The starting design is a 118-residue nanobody (VHH) modelled against a domain of human CEMIP (UniProt Q8WUJ3). It lies across two target helices and the loops beside them, using a face of its framework as well as all three CDRs. The structures are predictions, and every verdict on binding is computed from their interfaces rather than measured.

Target sequence: NDFAYIEVDGKKYPSSEDGIQVVVIDGNQGRVVSHTSFRNSILQGIPWQLFNYVATIPDNSIVLMASKGRYVSRGPWTRVLEKLGADRGLKLKEQMAFVGFKGSFRPIWVTLDTEDHKAKIFQVVPIPVVKKKKL

Starting nanobody: QVQLVESGGGLVQPGGSLRLSCAASGFTFSDHDMWWVRQAPGKGPEWIAYIYDSGDTMRDDSTKGRFTISRDNAKNTLYLQMTSLKPEDTALYYCARGMSETSRHDVRGPGTQVTVSS

In silico complex, binder last:
């Protein structure tokens, strides 16, 4: 929506375009290693940029995603959420927030919040020798 | 060489049917999701149907159930069964490789033309 952002350890990662934004955190050190946005034209068409981006995320990474504005809430791009631990068959509403994981297992803190008005997640993710994380 | 080659397109009358095929080579076909996309002249690409490596499918409701995606992993082939074709289905149809753990997602074929007209 108008106030869409992702926050990690007090630092905000805002988005200026409708679509989704992604923040990747190294699960060993708890550092943000990338912040990328995918506008609706990418999500609606052939989302190769998003698929490739997710495929290159290293194992043991925490992946945060949040919608901005009127995002494309359907289509093959949503397969990305399942690869990062979301349940199959979930239907996205007008807003979403997601805490996912790239790896061979699904941590208990993997969470999707999707609502028609506002989606928000606040979570502390345990990492070895780690800082507290806010999503 | 990773390659996808479509076939089965052509000229068909409204109400007709076609079965498109996509032959895959150069990668482990059964490890990948696959999908069909079409593009009409002057328009952006439009996804038609998506099939998981498990065989589960996702489809866009815009085709109203007229198109069915399937795969035959033993033959490394993806299919699109099209029925009740309409002039607005006229487009270049191509297959593409979807999500996998280790592979790029930007592999697609050159496409096969489907033209629906009297």
């Amino acid at each position: 929506n108008d106030f869409a952002y992702i926050e990690v350890d007090g630092k905000k990662y805002p988005s200026s375009e409708d679509g989704i934004q992604v923040v990747v955190i190294d699960g060993n050190q708890g550092r943000v290693v990338s912040h990328t946005s995918f506008r609706n034209s990418i999500l609606q068409g052939i989302p190769w940029q998003l698929f490739n981006y997710v495929a290159t995320i290293p194992d043991n990474s925490i992946v945060l995603m949040a919608s901005k504005g009127r995002y494309v809430s359907r289509g093959p791009w949503t397969r990305v959420l399942e690869k990062l631990g979301a349940d199959r068959g979930l239907k996205l509403k007008e807003q979403m927030a997601f805490v996912g994981f790239k790896g061979s297992f699904r941590p208990i803190w993997v969470t999707l919040d999707t609502e028609d008005h506002k989606a928000k997640i606040f979570q502390v993710v345990p990492i070895p020798v780690v800082k507290k994380k806010k999503l | 060489q990773v390659q996808l080659v479509e076939s089965g397109g052509g000229l068909v009358q409204p109400g007709g049917s076609l079965r498109l095929s996509c032959a895959a080579s150069g990668f482990t076909f059964s490890d990948h999701d696959m999908w069909w996309v079409r593009q009409a002249p002057g328009k952006g690409p439009e996804w038609i149907a998506y099939i998981y490596d498990s065989g589960d499918t996702m489809r866009d409701d815009s085709t109203k159930g007229r198109f069915t995606i399937s795969r035959d992993n033993a033959k490394n082939t993806l299919y699109l069964q099209m029925t009740s074709l309409k002039p607005e289905d006229t487009a270049l149809y191509y297959c593409a490789r979807g999500m996998s753990e280790t592979s790029r997602h930007d592999v697609r074929g050159p496409g096969t033309q489907v033209t629906v007209s009297s």

Numbering runs sequentially along each chain, with no antibody scheme applied. Binder Trp35, Val37, Trp47 and Tyr50 cover a nonpolar patch around target Ile46 and Pro76. In CDR3, Met99 rests among target Phe51, Arg79, Val80 and Lys83, while binder His105 and Asp106 meet target Trp48. Binder Asp33, Asp56, Asp60 and Glu101 form salt bridges with target Arg79, Arg88, Arg74 and Lys83, respectively. This design is the first incumbent, the best so far, on which replacements are made and against which they are judged.

Asp33 to Gln, together with Arg97 to Ile, ranks far worse than the incumbent. Binder Asp33 pairs with target Arg79, whereas binder Arg97 only grazes target Trp48. The model cannot place the new design reliably, so there are no new contacts to read. Losing the negative charge opposite Arg79 is a plausible cause, but the two replacements cannot be separated, and neither is kept.

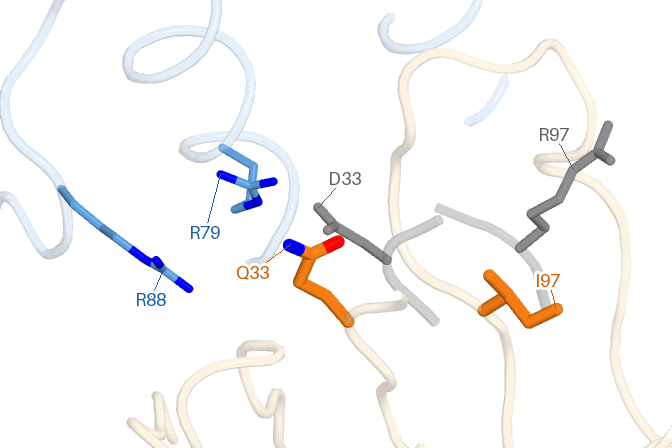
Asp33 to Gln and Arg97 to Ile with target Arg79 and Arg88, showing old side chains in gray, new ones in orange and target residues in blue. Only one of the repeated predictions is pictured each time, with dashes for its possible hydrogen bonds; the discussion ignores those that don't recur across predictions.

Trp35 to Phe with Gly98 to Leu scores about level with the incumbent. In CDR1, Phe35 keeps the tryptophan's contacts with target Ile46, Pro47 and Pro76 and adds Trp48. In CDR3, Leu98 reaches target Phe51 and Arg79, where glycine has no consistent partner. Binder Trp47 gains a backbone hydrogen bond with target Gln44, but binder Tyr50 and Tyr52 lose packing against target Arg79 and Glu82, respectively. Gains and losses may cancel, and the starting design stays.

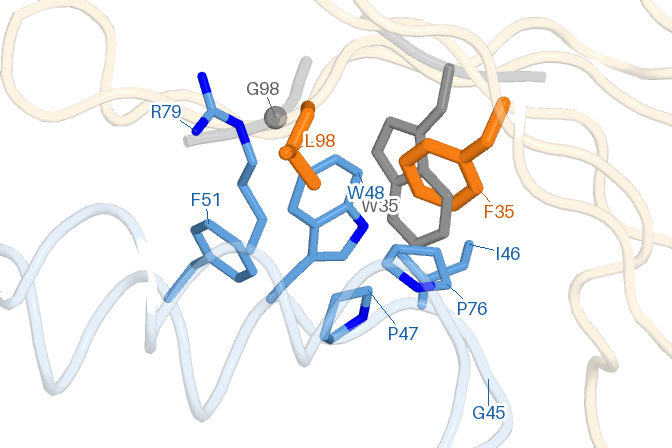
Trp35 to Phe and Gly98 to Leu, with target Ile46, Pro47, Trp48, Phe51, Pro76 and Arg79.

Trp35 to Val leaves predicted binding essentially unchanged. The small branched side chain still touches target Ile46 but no longer reaches Pro47 or Pro76. Elsewhere, the backbone of binder Arg104 gains a hydrogen bond to target Asn52. The large indole ring therefore seems dispensable, although valine offers no advantage and is not carried forward.

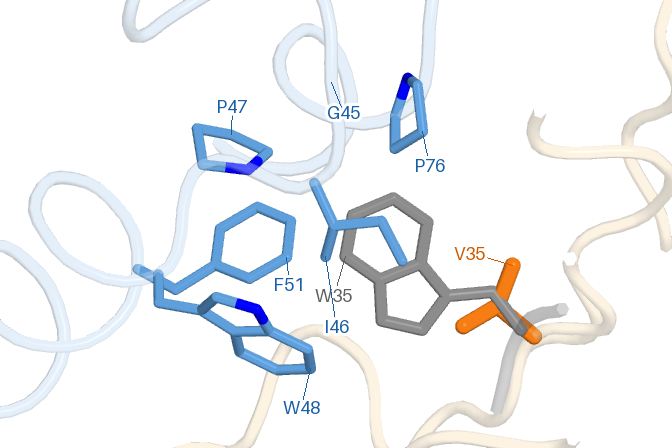
Trp35 to Val, with target Ile46, Pro47, Trp48, Phe51 and Pro76.

Trp35 to Ile, combined with Thr102 to Lys, is predicted to bind better. Ile35 lies against target Ile46 and Pro76, giving up Pro47, and binder Met99 now extends to target Val54. Position 102 in CDR3 makes no lasting target contact as either threonine or lysine. Isoleucine may suit the nonpolar patch by reaching further than valine with less bulk than a ring, but neither replacement is tested alone. Both pass into the new incumbent.

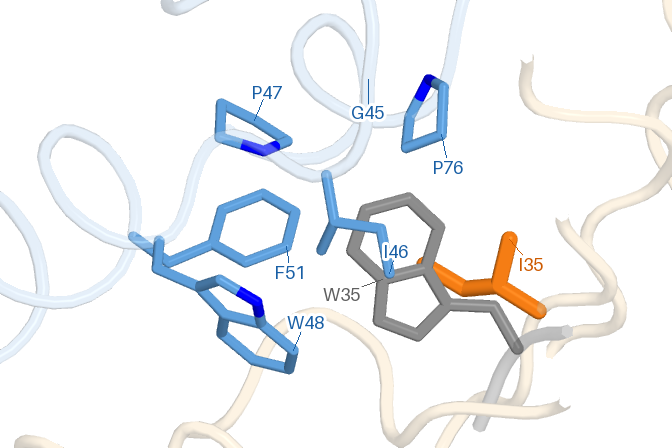
Trp35 to Ile, with target Ile46, Pro47, Trp48, Phe51 and Pro76.

Arg104 to Ile ranks about the same as this incumbent. The CDR3 backbone keeps its hydrogen bond to target Asn52, and the isoleucine adds some packing against that residue. A main-chain bond needs no particular side chain, which may explain why the positive charge can go at so little cost. The incumbent stands.

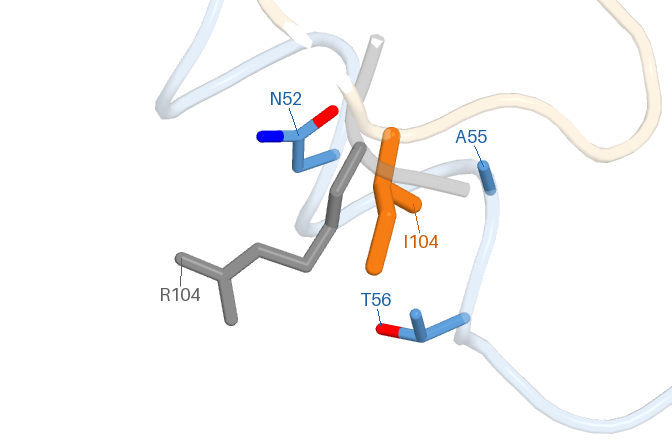
Arg104 to Ile, with target Asn52, Ala55 and Thr56.

With Arg104 to Glu, the ranking again hardly moves. Glutamate loses the backbone hydrogen bond and only brushes target Asn52, and the incumbent's salt bridge from binder Asp61 to target Arg74 also goes. Binder Arg97 meanwhile gains contact with target Trp48. Since even a charge reversal is tolerated, charge at position 104 appears to matter little. The replacement is set aside.

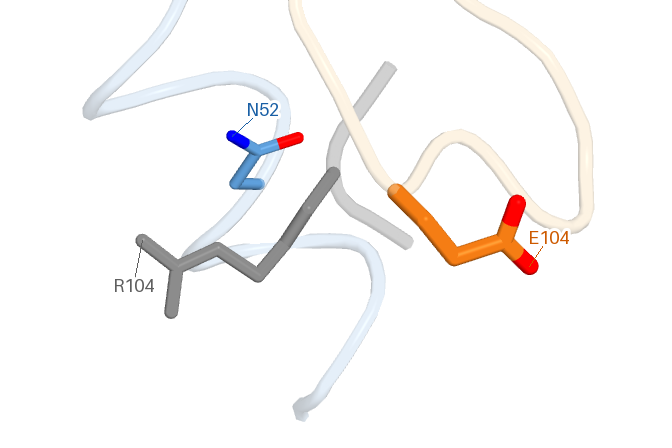
Arg104 to Glu, with target Asn52.

Gly98 to Ala makes the design far less likely to bind, by the model. The glycine sits at the very edge of contact with target Phe51, and with alanine no dependable binding arrangement emerges. The methyl group could crowd the interface or restrict the CDR3 backbone, yet the larger leucine is tolerated here alongside Phe35. The effect may depend on the surrounding residues, and the contacts do not settle it. Gly98 stays.

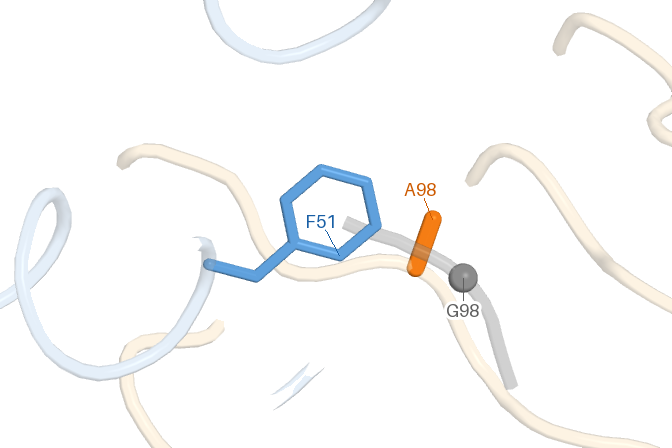
Gly98 to Ala, with target Phe51.

Arg104 to Tyr scores above the incumbent. Tyrosine preserves the backbone hydrogen bond to target Asn52 and settles against both Asn52 and Trp48, while neighboring binder Ser103 also meets Asn52. These target residues are about one helical turn apart, and a broad aromatic ring can plausibly span them in a way that arginine, isoleucine and glutamate do not. Tyr104 joins Ile35 and Lys102 in the incumbent.

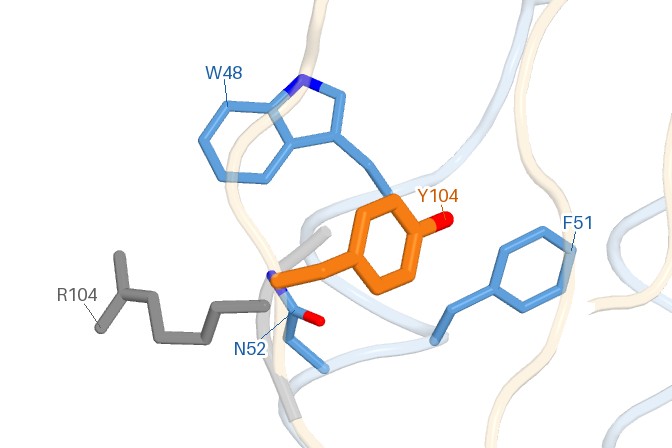
Arg104 to Tyr, with target Trp48, Phe51 and Asn52.

Met99 to Phe is predicted to bind about as well as the incumbent. The ring retains methionine's contacts with target Phe51, Val54, Arg79 and Lys83 and adds Ala55 and Val80. At the same time, binder Glu101 trades its salt bridge with target Lys83 for one with the target's own Lys102, and binder Met58 leaves target Arg79. These shifts may offset the wider packing. Phenylalanine is not adopted.

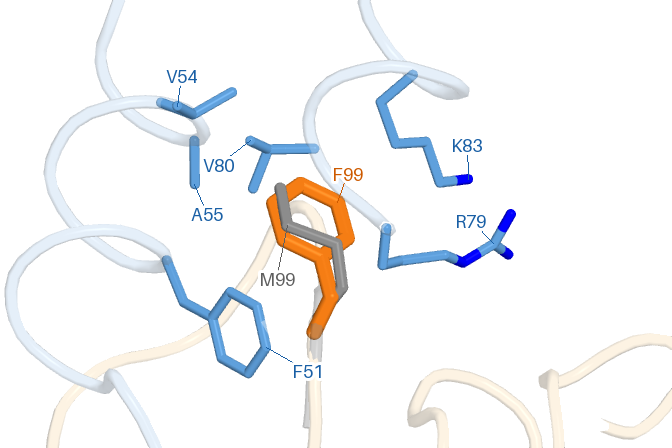
Met99 to Phe, with target Phe51, Val54, Ala55, Arg79, Val80 and Lys83.

Arg59 to Ser is predicted to destabilize the complex. This CDR2 arginine has no stable target contact, and serine only skims target Arg74, so local contacts explain little. Further away, binder Ile35 loses target Ile46 and Pro76, while binder Trp47 picks up target Gln44 and Gly45. Arg59 may help indirectly to set how the nanobody sits, and it is retained.

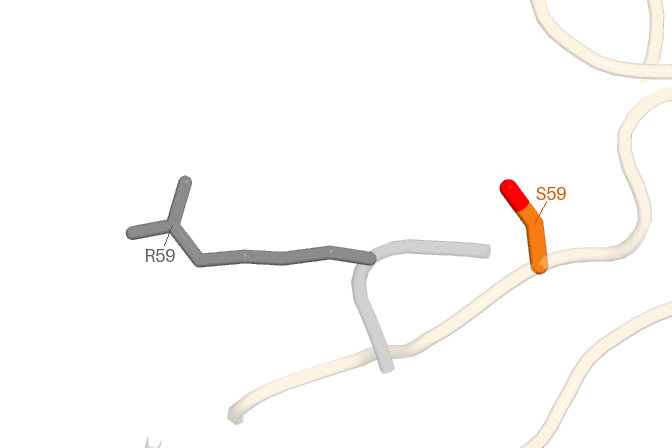
Arg59 to Ser, with the old binder laid onto the new pose and no target residue near enough to draw.

Glu101 to Tyr ranks worse. The salt bridge from CDR3 to target Lys83 gives way to packing against target Lys83, Lys102 and Gly103, plus a hydrogen bond to the Gly103 backbone. Binder Tyr104 also loses its hydrogen bond to target Asn52. The broader contact apparently fails to repay the loss of the charge pair, so Glu101 remains.

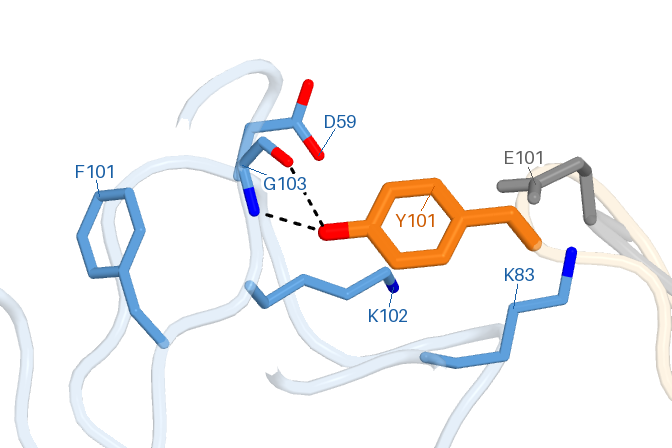
Glu101 to Tyr, with target Asp59, Lys83, Phe101, Lys102 and Gly103.

Met99 to Trp scores slightly above the incumbent. Like phenylalanine, tryptophan adds target Ala55 and Val80 to methionine's contacts across the two helices. Here, however, binder Glu101 keeps its salt bridge with target Lys83. Filling this largely nonpolar site without disturbing the adjacent charge pair may account for the small gain. Trp99 is carried forward.

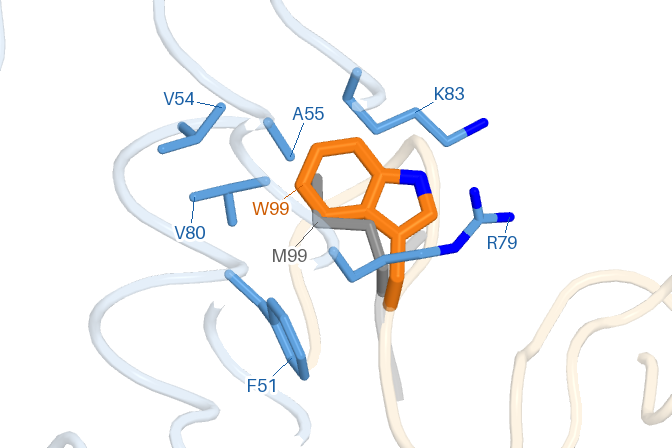
Met99 to Trp, with target Phe51, Val54, Ala55, Arg79, Val80 and Lys83.

Tyr52 to Lys is predicted to bind worse. The CDR2 tyrosine lies against target Arg79, Glu82 and Arg88 and hydrogen bonds to Glu82. Lysine forms a salt bridge with Glu82, but in doing so brings its positive charge close to both arginines. Repulsion and the loss of the ring probably outweigh the new pairing, and the incumbent keeps Tyr52.

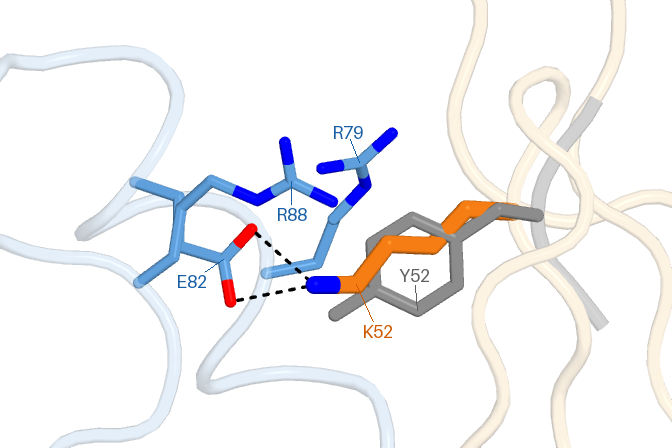
Tyr52 to Lys, with target Arg79, Glu82 and Arg88.

Glu101 to Met scores far below the incumbent. Methionine still touches target Lys83 but cannot pair with its charge. Binder Trp99 also loses target Val80, and binder Tyr104 loses its hydrogen bond to target Asn52. Taken with the tyrosine result, this suggests that the acid at position 101 helps hold CDR3 in place. The replacement is dropped.

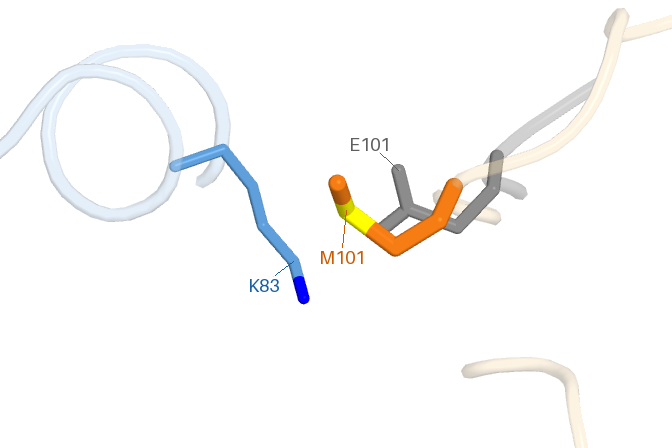
Glu101 to Met, with target Lys83.

The best design overall carries Trp35 to Ile, Met99 to Trp, Thr102 to Lys and Arg104 to Tyr. It ranks far better than the start, and its interface is predicted with moderate confidence.

Final nanobody: QVQLVESGGGLVQPGGSLRLSCAASGFTFSDHDMIWVRQAPGKGPEWIAYIYDSGDTMRDDSTKGRFTISRDNAKNTLYLQMTSLKPEDTALYYCARGWSEKSYHDVRGPGTQVTVSS

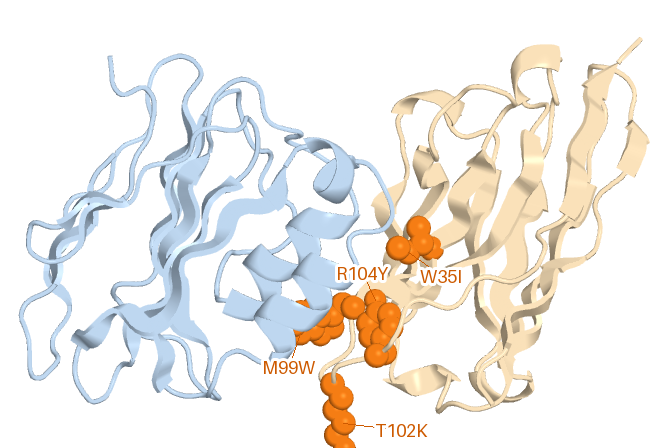
The whole final complex, with the target in pale blue, the binder in pale orange and side chains that differ from the start as orange spheres.

Against this target, the predictions favor nonpolar packing flanked by acidic side chains. On the binder, that means tryptophan at 99 between the helices, by a slight margin, and tyrosine at 104 beside target Trp48 and Asn52. Binder Val37, Trp47 and Tyr50 cover the patch around target Ile46 and Pro76, together with Ile35, which is tested only alongside binder Lys102. Binder Asp33, Asp56, Asp61 and Glu101 face target Arg79, Arg88, Arg74 and Lys83, with the clearest evidence for Glu101, and a neutral tyrosine suits the mixed charges opposite position 52. The predictions disfavor trading the Glu101 salt bridge for extra packing or placing a positive charge beside target Arg79 and Arg88. They also argue for care at binder Arg59 and Gly98, where a replacement can be costly even though the original residue makes little direct contact.